Nanobody substitutions against 4-oxalocrotonate tautomerase

The target is the enzyme 4-oxalocrotonate tautomerase, or possibly one domain of it. Its binding site spans two helical stretches and a loop, where charged side chains lie among nonpolar ones.

Target sequence: MPLVTITLPDHRPILWRKKVADIVNAAVIETLDFPDDDRYQIIQALPVEQMELQKRHCDAVILQLTMRAGRSAEAKQAFYRRVVDDLAHQADIKPANVMIVITENSDADWSFSHGEAQFLTTQLAC

Starting nanobody (VHH) sequence: QVQLQESGGGLVQPGGSLRLSCAASGFTISLFRMNWVRQAPGEGREWVSSIRGMTGKTYYADSVKGRFTIARDNVKNTLYLLMDSLKSDDTAVYYCARGMITGSDLNDPNLSWGQGTQVTVSS

Here is the predicted structure of the unmutated complex.
């Protein structure tokens, strides 16, 4: 289960933001092998003056994913390629303006609710 | 431009076999959910089978489990449906579709569709 933060410029319409989020979620499922119903995405629409992104001055999309370790480098590369290609073709975002960072952690690093570490207490099906 | 072109349909006797092909262009097939959907005369569209992107995990409708096999050739960028033990109830136009199908929602505008290929199972 990944937690995804999508940072994007606030001058784009809300329907465009939904399209970006749908593209990202589909890529998470199809390339990183996550369940179809495991969608945890936060959309941050920011003014461009609040994004100091060298050479990406107006239409940047920044993706930050946090997930447990275990996906291969090949799967991550497929994720980058699919997201960037889909954003270019479907959302009018130049490939150079998409930045993706994946942070991996372990079972002990997650608490979903109630102050519990759910991954430590059972063998959960993801 | 995303394009899907089905082929391989035809007339076959009950118990026979057939292989459908879907040539894909404009995208890399191994990165997307690919589906077979069929439409019998006078009926709505019925989901048949899906294959996930990178992992290639496969899913089948109960009506075709054990008889149909979805597969792909990533070099040829082509999706296949291998149909065995065909029944008259399998008579339909078969469509190749790209995209995620959640439950039975076949009206999602993000789905891309081919033109279809006819399969007829009759004696």
């Amino acid at each position: 289960m990944p937690l995804v933060t999508i940072t994007l410029p606030d001058h784009r319409p809300i329907l465009w933001r939904k399209k970006v989020a749908d593209i990202v979620n589909a890529a998470v499922i199809e390339t990183l092998d996550f369940p179809d119903d495991d969608r945890y995405q936060i959309i941050q629409a920011l003014p461009v003056e609040q994004m100091e992104l060298q050479k990406r001055h107006c239409d940047a999309v920044i993706l930050q994913l946090t997930m447990r370790a275990g996906r291969s480098a090949e799967a991550k590369q497929a994720f980058y390629r699919r997201v960037v290609d889909d954003l270019a073709h479907q959302a009018d975002i130049k490939p150079a303006n998409v930045m993706i960072v994946i942070t991996e952690n372990s079972d002990a690093d997650w608490s979903f609710s109630h102050g519990e570490a759910q991954f430590l207490t059972t063998q959960l099906a993801c | 431009q995303v394009q899907l072109q089905e082929s391989g349909g035809g007339l076959v006797q009950p118990g026979g076999s057939l292989r459908l092909s879907c040539a894909a262009s404009g995208f890399t097939i191994s990165l997307f959910r690919m589906n077979w959907v069929r439409q019998a005369p006078g009926e709505g569209r019925e989901w048949v089978s899906s294959i996930r992107g990178m992992t290639g995990k496969t899913y089948y409708a109960d009506s075709v489990k054990g008889r149909f096999t979805i597969a792909r050739d990533n070099v040829k960028n082509t999706l296949y449906l291998l149909m065995d033990s065909l029944k008259s109830d399998d008579t339909a136009v078969y469509y190749c579709a790209r995209g995620m199908i959640t439950g039975s929602d076949l009206n999602d505008p993000n789905l891309s569709w081919g033109q279809g290929t006819q399969v007829t199972v009759s004696s």

Residues are numbered sequentially along each chain, not by an antibody scheme. On the target, one helical stretch carries Ala26, Ile29, Glu30 and Thr31, the loop carries Asp33, Phe34 and Asp36, and the other helical stretch carries Glu74, Ala75, Ala78, Arg82 and Asp86.

None of these binders has been made or assayed; all structures and binding effects are predictions. Each candidate is built on the baseline, meaning the best design so far, and is compared with it.

1. Arg33→His changes a CDR1 residue that forms salt bridges with target Glu30 and Asp36, and also meets Glu30 through packing and a backbone hydrogen bond. Predicted binding is weakened relative to the baseline, so Arg33 stays. The candidate has no reliable pose, but histidine is probably too short and too seldom charged to engage both carboxylates.

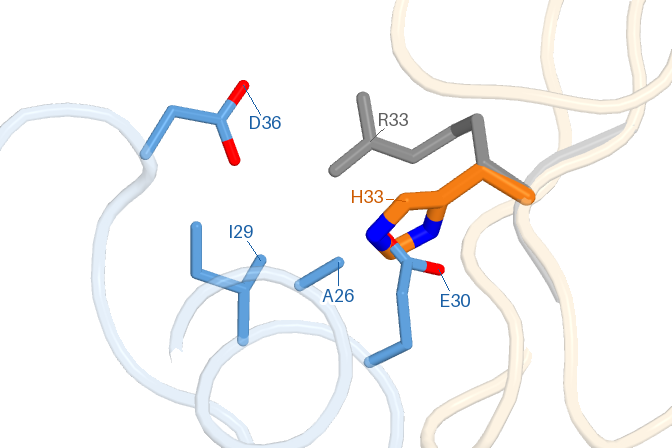
Arg33→His, overlaid on the baseline pose, with the old side chain in gray, the new one in orange and target Ala26, Ile29, Glu30 and Asp36 in blue. Here and below, any dashes link polar atoms that lie close in one sampled model; the text follows the consensus of the predictions, so the two can differ.

2. Arg52→Lys alters a CDR2 residue that pairs with target Asp33 and Asp36 and hydrogen-bonds to the backbone of Ile29 and Phe34. Computed affinity stands above that of the baseline, and Lys52 is carried forward. Lysine keeps the Asp33 salt bridge and the Phe34 bond, gives up Asp36, and now packs against Ile29. Its smaller charged group may fit this loop more comfortably.

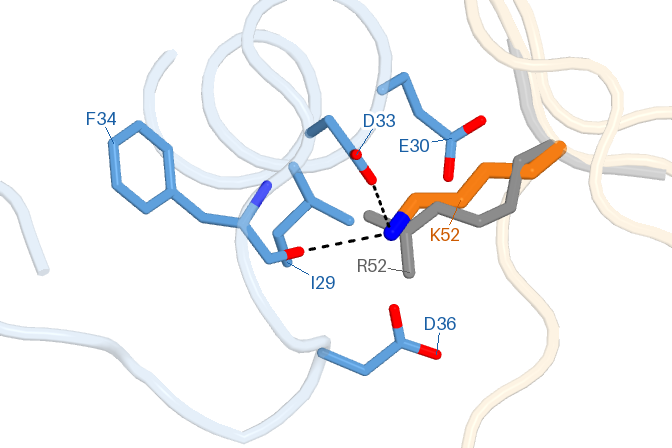
Arg52→Lys beside target Ile29, Glu30, Asp33, Phe34 and Asp36.

3. Phe32→Lys replaces a CDR1 ring that rests against target Arg82 and Asp86. When introduced into this binder, it is predicted to impair binding severely, and it is dropped. No dependable pose emerges. Likely causes are the loss of a flat packing surface and the arrival of a positive charge near Arg82.

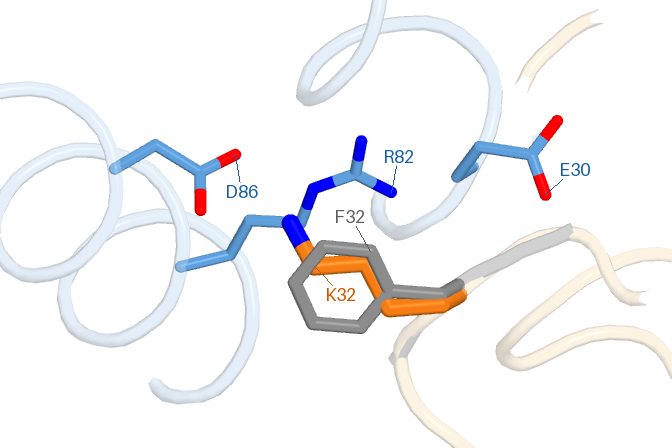
Phe32→Lys, overlaid on the baseline pose, with target Glu30, Arg82 and Asp86.

4. Phe32→Tyr adds a hydroxyl to the same ring lying on target Arg82 and Asp86. As a variant of the baseline, it is modelled as a much stronger binder, and it becomes the new baseline. Tyrosine preserves the packing and adds a hydrogen bond to Asp86. A carboxylate is a good acceptor for a phenolic hydroxyl, which plausibly explains the gain.

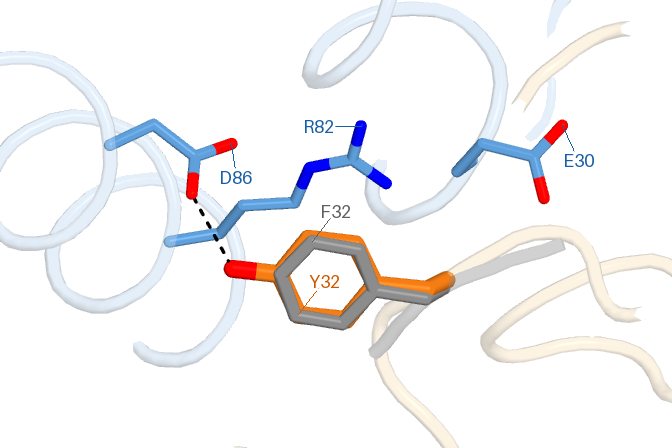
Phe32→Tyr with target Glu30, Arg82 and Asp86.

5. Met54→Ala shortens a CDR2 residue that touches target Thr31 and Ala78 and shares a backbone-to-backbone hydrogen bond with Glu30. The substitution is expected to weaken the complex, so Met54 remains. Alanine holds the backbone bond but loses the packing, suggesting that methionine's nonpolar reach contributes in its own right.

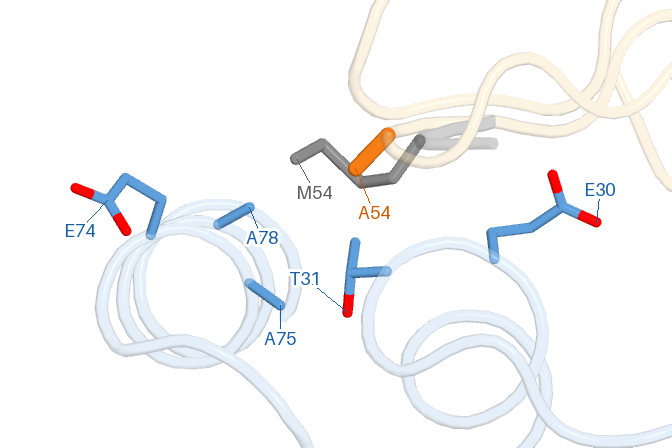
Met54→Ala with target Glu30, Thr31, Glu74, Ala75 and Ala78.

6. Lys52→Ala trims the side chain that contacts target Ile29, Asp33 and the Phe34 backbone. For this candidate, predicted affinity falls steeply, and the baseline keeps Lys52. The binder cannot be placed with confidence. Presumably the acidic loop needs a long, positive hydrogen-bond donor, which both lysine and arginine provide.

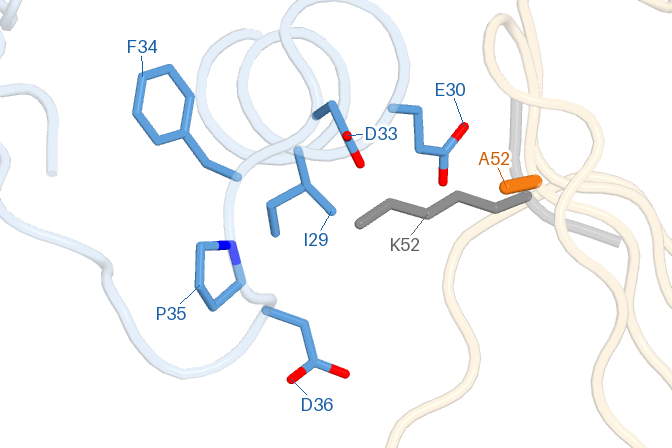
Lys52→Ala with target Ile29, Glu30 and the loop from Asp33 to Asp36.

7. Met100→Ile changes a CDR3 residue lying against target Ala26, Ile29 and Asp36. Predicted binding improves, and Ile100 joins the baseline. Isoleucine still covers Ala26 and Ile29 but touches Glu30 in place of Asp36, while binder Lys57 gains a salt bridge to target Asp33. The branched, less flexible side chain may settle more readily against the helix.

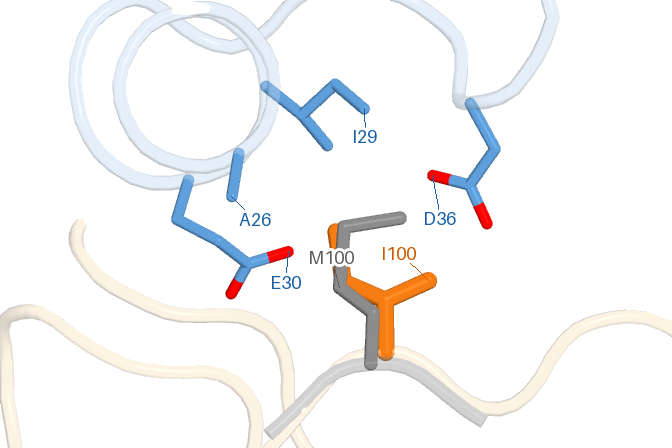
Met100→Ile with target Ala26, Ile29, Glu30 and Asp36.

8. Arg33→Lys exchanges one positive side chain for another at the binder position that bridges target Glu30 and Asp36. Computed affinity stands far below that of the baseline, which is retained. With no trustworthy pose, the reason is an inference: lysine's single amine may be unable to span two acids as arginine's broad guanidinium group does.

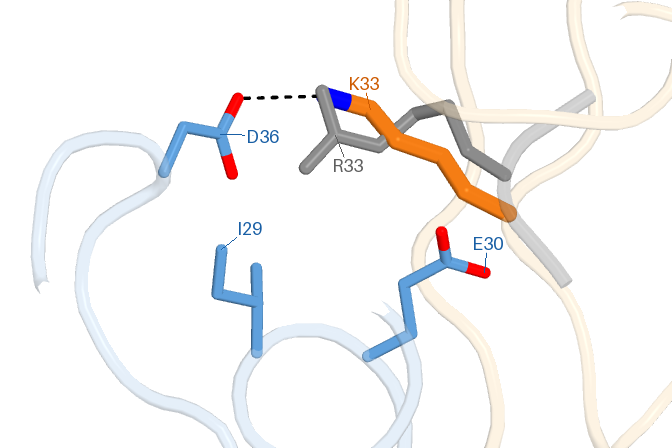
Arg33→Lys with target Ile29, Glu30 and Asp36.

9. Tyr32→Phe removes the hydroxyl that bonds to target Asp86 from the ring resting on Arg82 and Asp86. In this binder, the substitution is predicted to impair binding, so Tyr32 stays. The packing survives and the hydrogen bond goes, which supports a role for the hydroxyl itself.

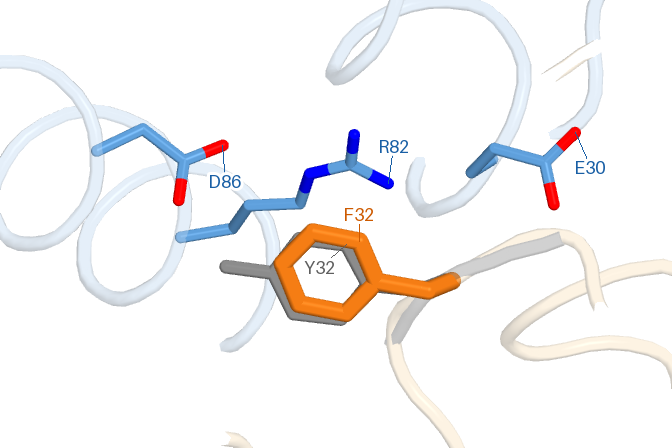
Tyr32→Phe with target Glu30, Arg82 and Asp86.

10. Ser104→Gly alters a CDR3 residue that has no persistent contact with the target. The candidate is modelled as about as effective a binder as the baseline, which keeps Ser104. Glycine makes no lasting contact either. The salt bridge from binder Lys57 to target Asp33 disappears, hinting that it contributes little.

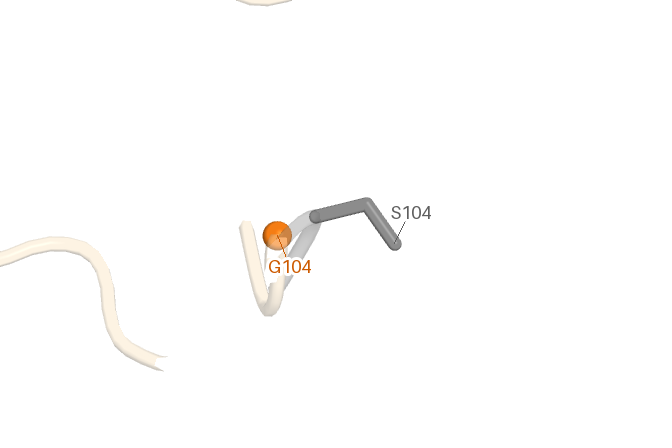
Ser104→Gly, with no target residue near enough to draw.

11. Leu31→Gln puts an amide at a CDR1 position that packs against target Thr31 and Arg82 and hydrogen-bonds to Arg82 through its backbone. It is expected to weaken the complex greatly and is not adopted. The bond to Arg82 persists, but the packing is lost, as is the backbone bond between binder Met54 and target Glu30. Leucine's nonpolar bulk may help seat CDR2 as well as CDR1.

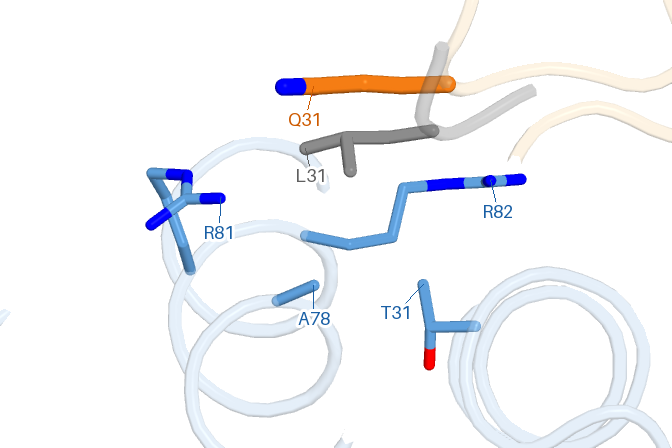
Leu31→Gln with target Thr31, Ala78, Arg81 and Arg82.

12. Arg33→Tyr sets an aromatic ring where the binder pairs with target Glu30 and Asp36. Predicted affinity falls sharply, and the baseline is unchanged. The candidate's pose is uncertain. A neutral ring cannot form the salt bridges and may also fit poorly between the acids.

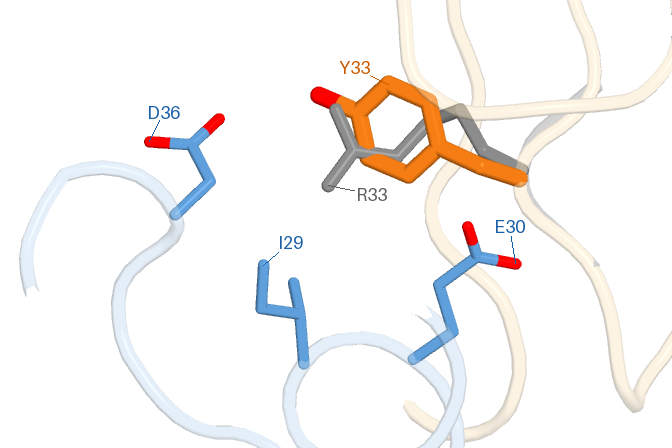
Arg33→Tyr with target Ile29, Glu30 and Asp36.

13. Tyr32→Gln replaces the ring that lies on target Arg82 and Asp86 and hydrogen-bonds to the latter. Computed binding is greatly weakened, so Tyr32 is kept. Glutamine touches Arg82 and bonds to it but loses Asp86, and the salt bridge from binder Lys57 to target Asp33 also goes. A flexible polar group apparently cannot stand in for the ring.

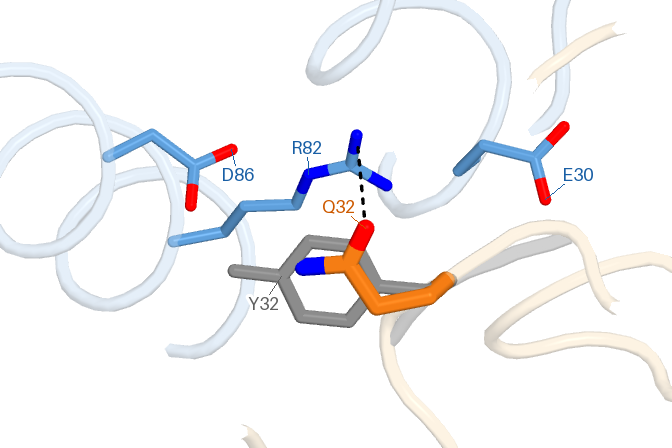
Tyr32→Gln with target Glu30, Arg82 and Asp86.

14. Arg33→Gln swaps the binder's salt-bridge partner for target Glu30 and Asp36 for a neutral amide. Predicted affinity stands far below that of the baseline, and Arg33 again stays. No reliable pose is found, but hydrogen bonding without arginine's charge and reach seems insufficient.

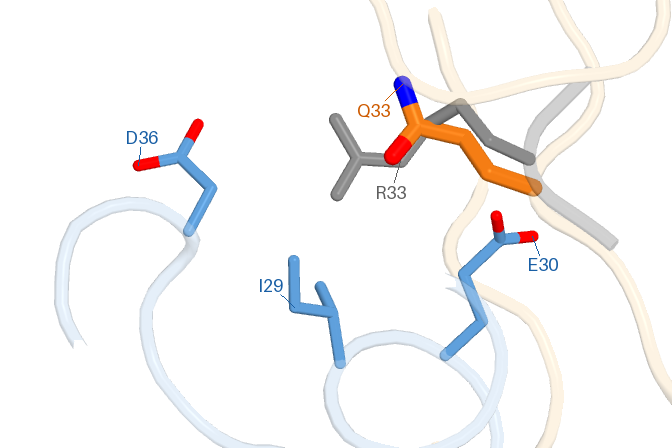
Arg33→Gln with target Ile29, Glu30 and Asp36.

15. Met54→Tyr enlarges a residue that now touches target Thr31, Glu74 and Ala78 and bonds to the Glu30 backbone. Once introduced, it is predicted to impair binding severely, and the baseline stands. Tyrosine keeps those packing partners, adds Ala75, and hydrogen-bonds to target Ser72 and the Ala75 backbone, while binder Lys52 gains contact with target Glu30. These added contacts do not explain the result. The backbone bond to Glu30 is lost, however, so the ring may push CDR2 out of position.

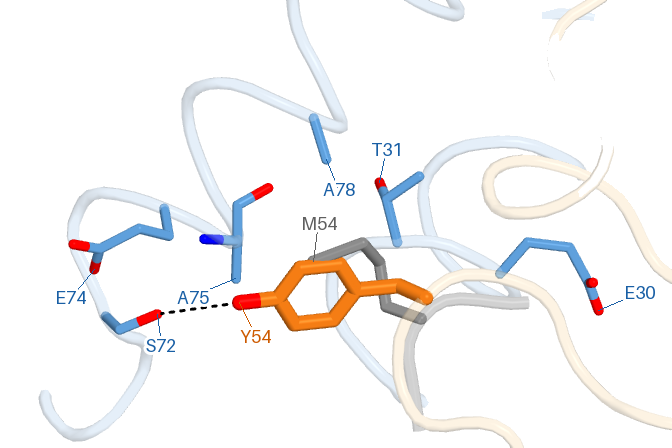
Met54→Tyr with target Glu30, Thr31, Ser72, Glu74, Ala75 and Ala78.

The best design in the series is candidate 7, which combines Phe32→Tyr, Arg52→Lys and Met100→Ile. Its predicted binding is far better than that of the starting design, and its interface is modelled with moderate confidence.

Final sequence: QVQLQESGGGLVQPGGSLRLSCAASGFTISLYRMNWVRQAPGEGREWVSSIKGMTGKTYYADSVKGRFTIARDNVKNTLYLLMDSLKSDDTAVYYCARGIITGSDLNDPNLSWGQGTQVTVSS

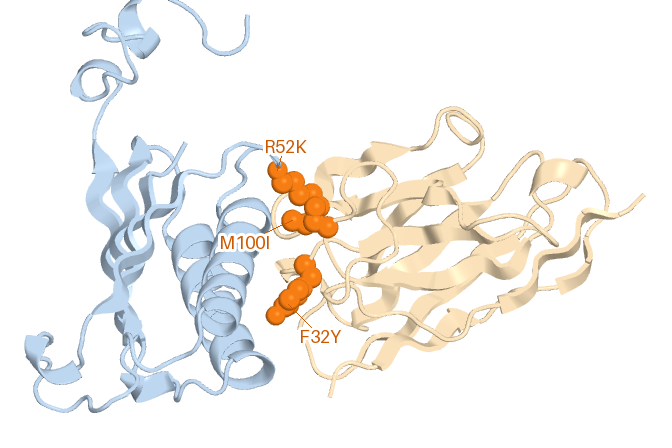
The final complex, with the target in pale blue, the binder in pale orange and the side chains that differ from the start as orange spheres.

Against this target, the predictions favor specific positive side chains facing the acidic patch of Glu30, Asp33 and Asp36. Binder position 33 prefers arginine over histidine, lysine, tyrosine and glutamine, whereas position 52 does best with lysine, less well with arginine and poorly with alanine. The two basic residues should therefore not be treated as interchangeable.

Along the target's helices, the predictions favor nonpolar packing of the right shape: leucine at binder position 31, methionine at 54, isoleucine at 100, and tyrosine at 32, where the ring covers target Arg82 and the hydroxyl reaches Asp86. Binder position 104 accepts serine or glycine about equally. The changes they disfavor are removing the ring at 32, placing a polar amide at 31, stripping the charge from 33 or 52, and either shrinking 54 to alanine or enlarging it to tyrosine.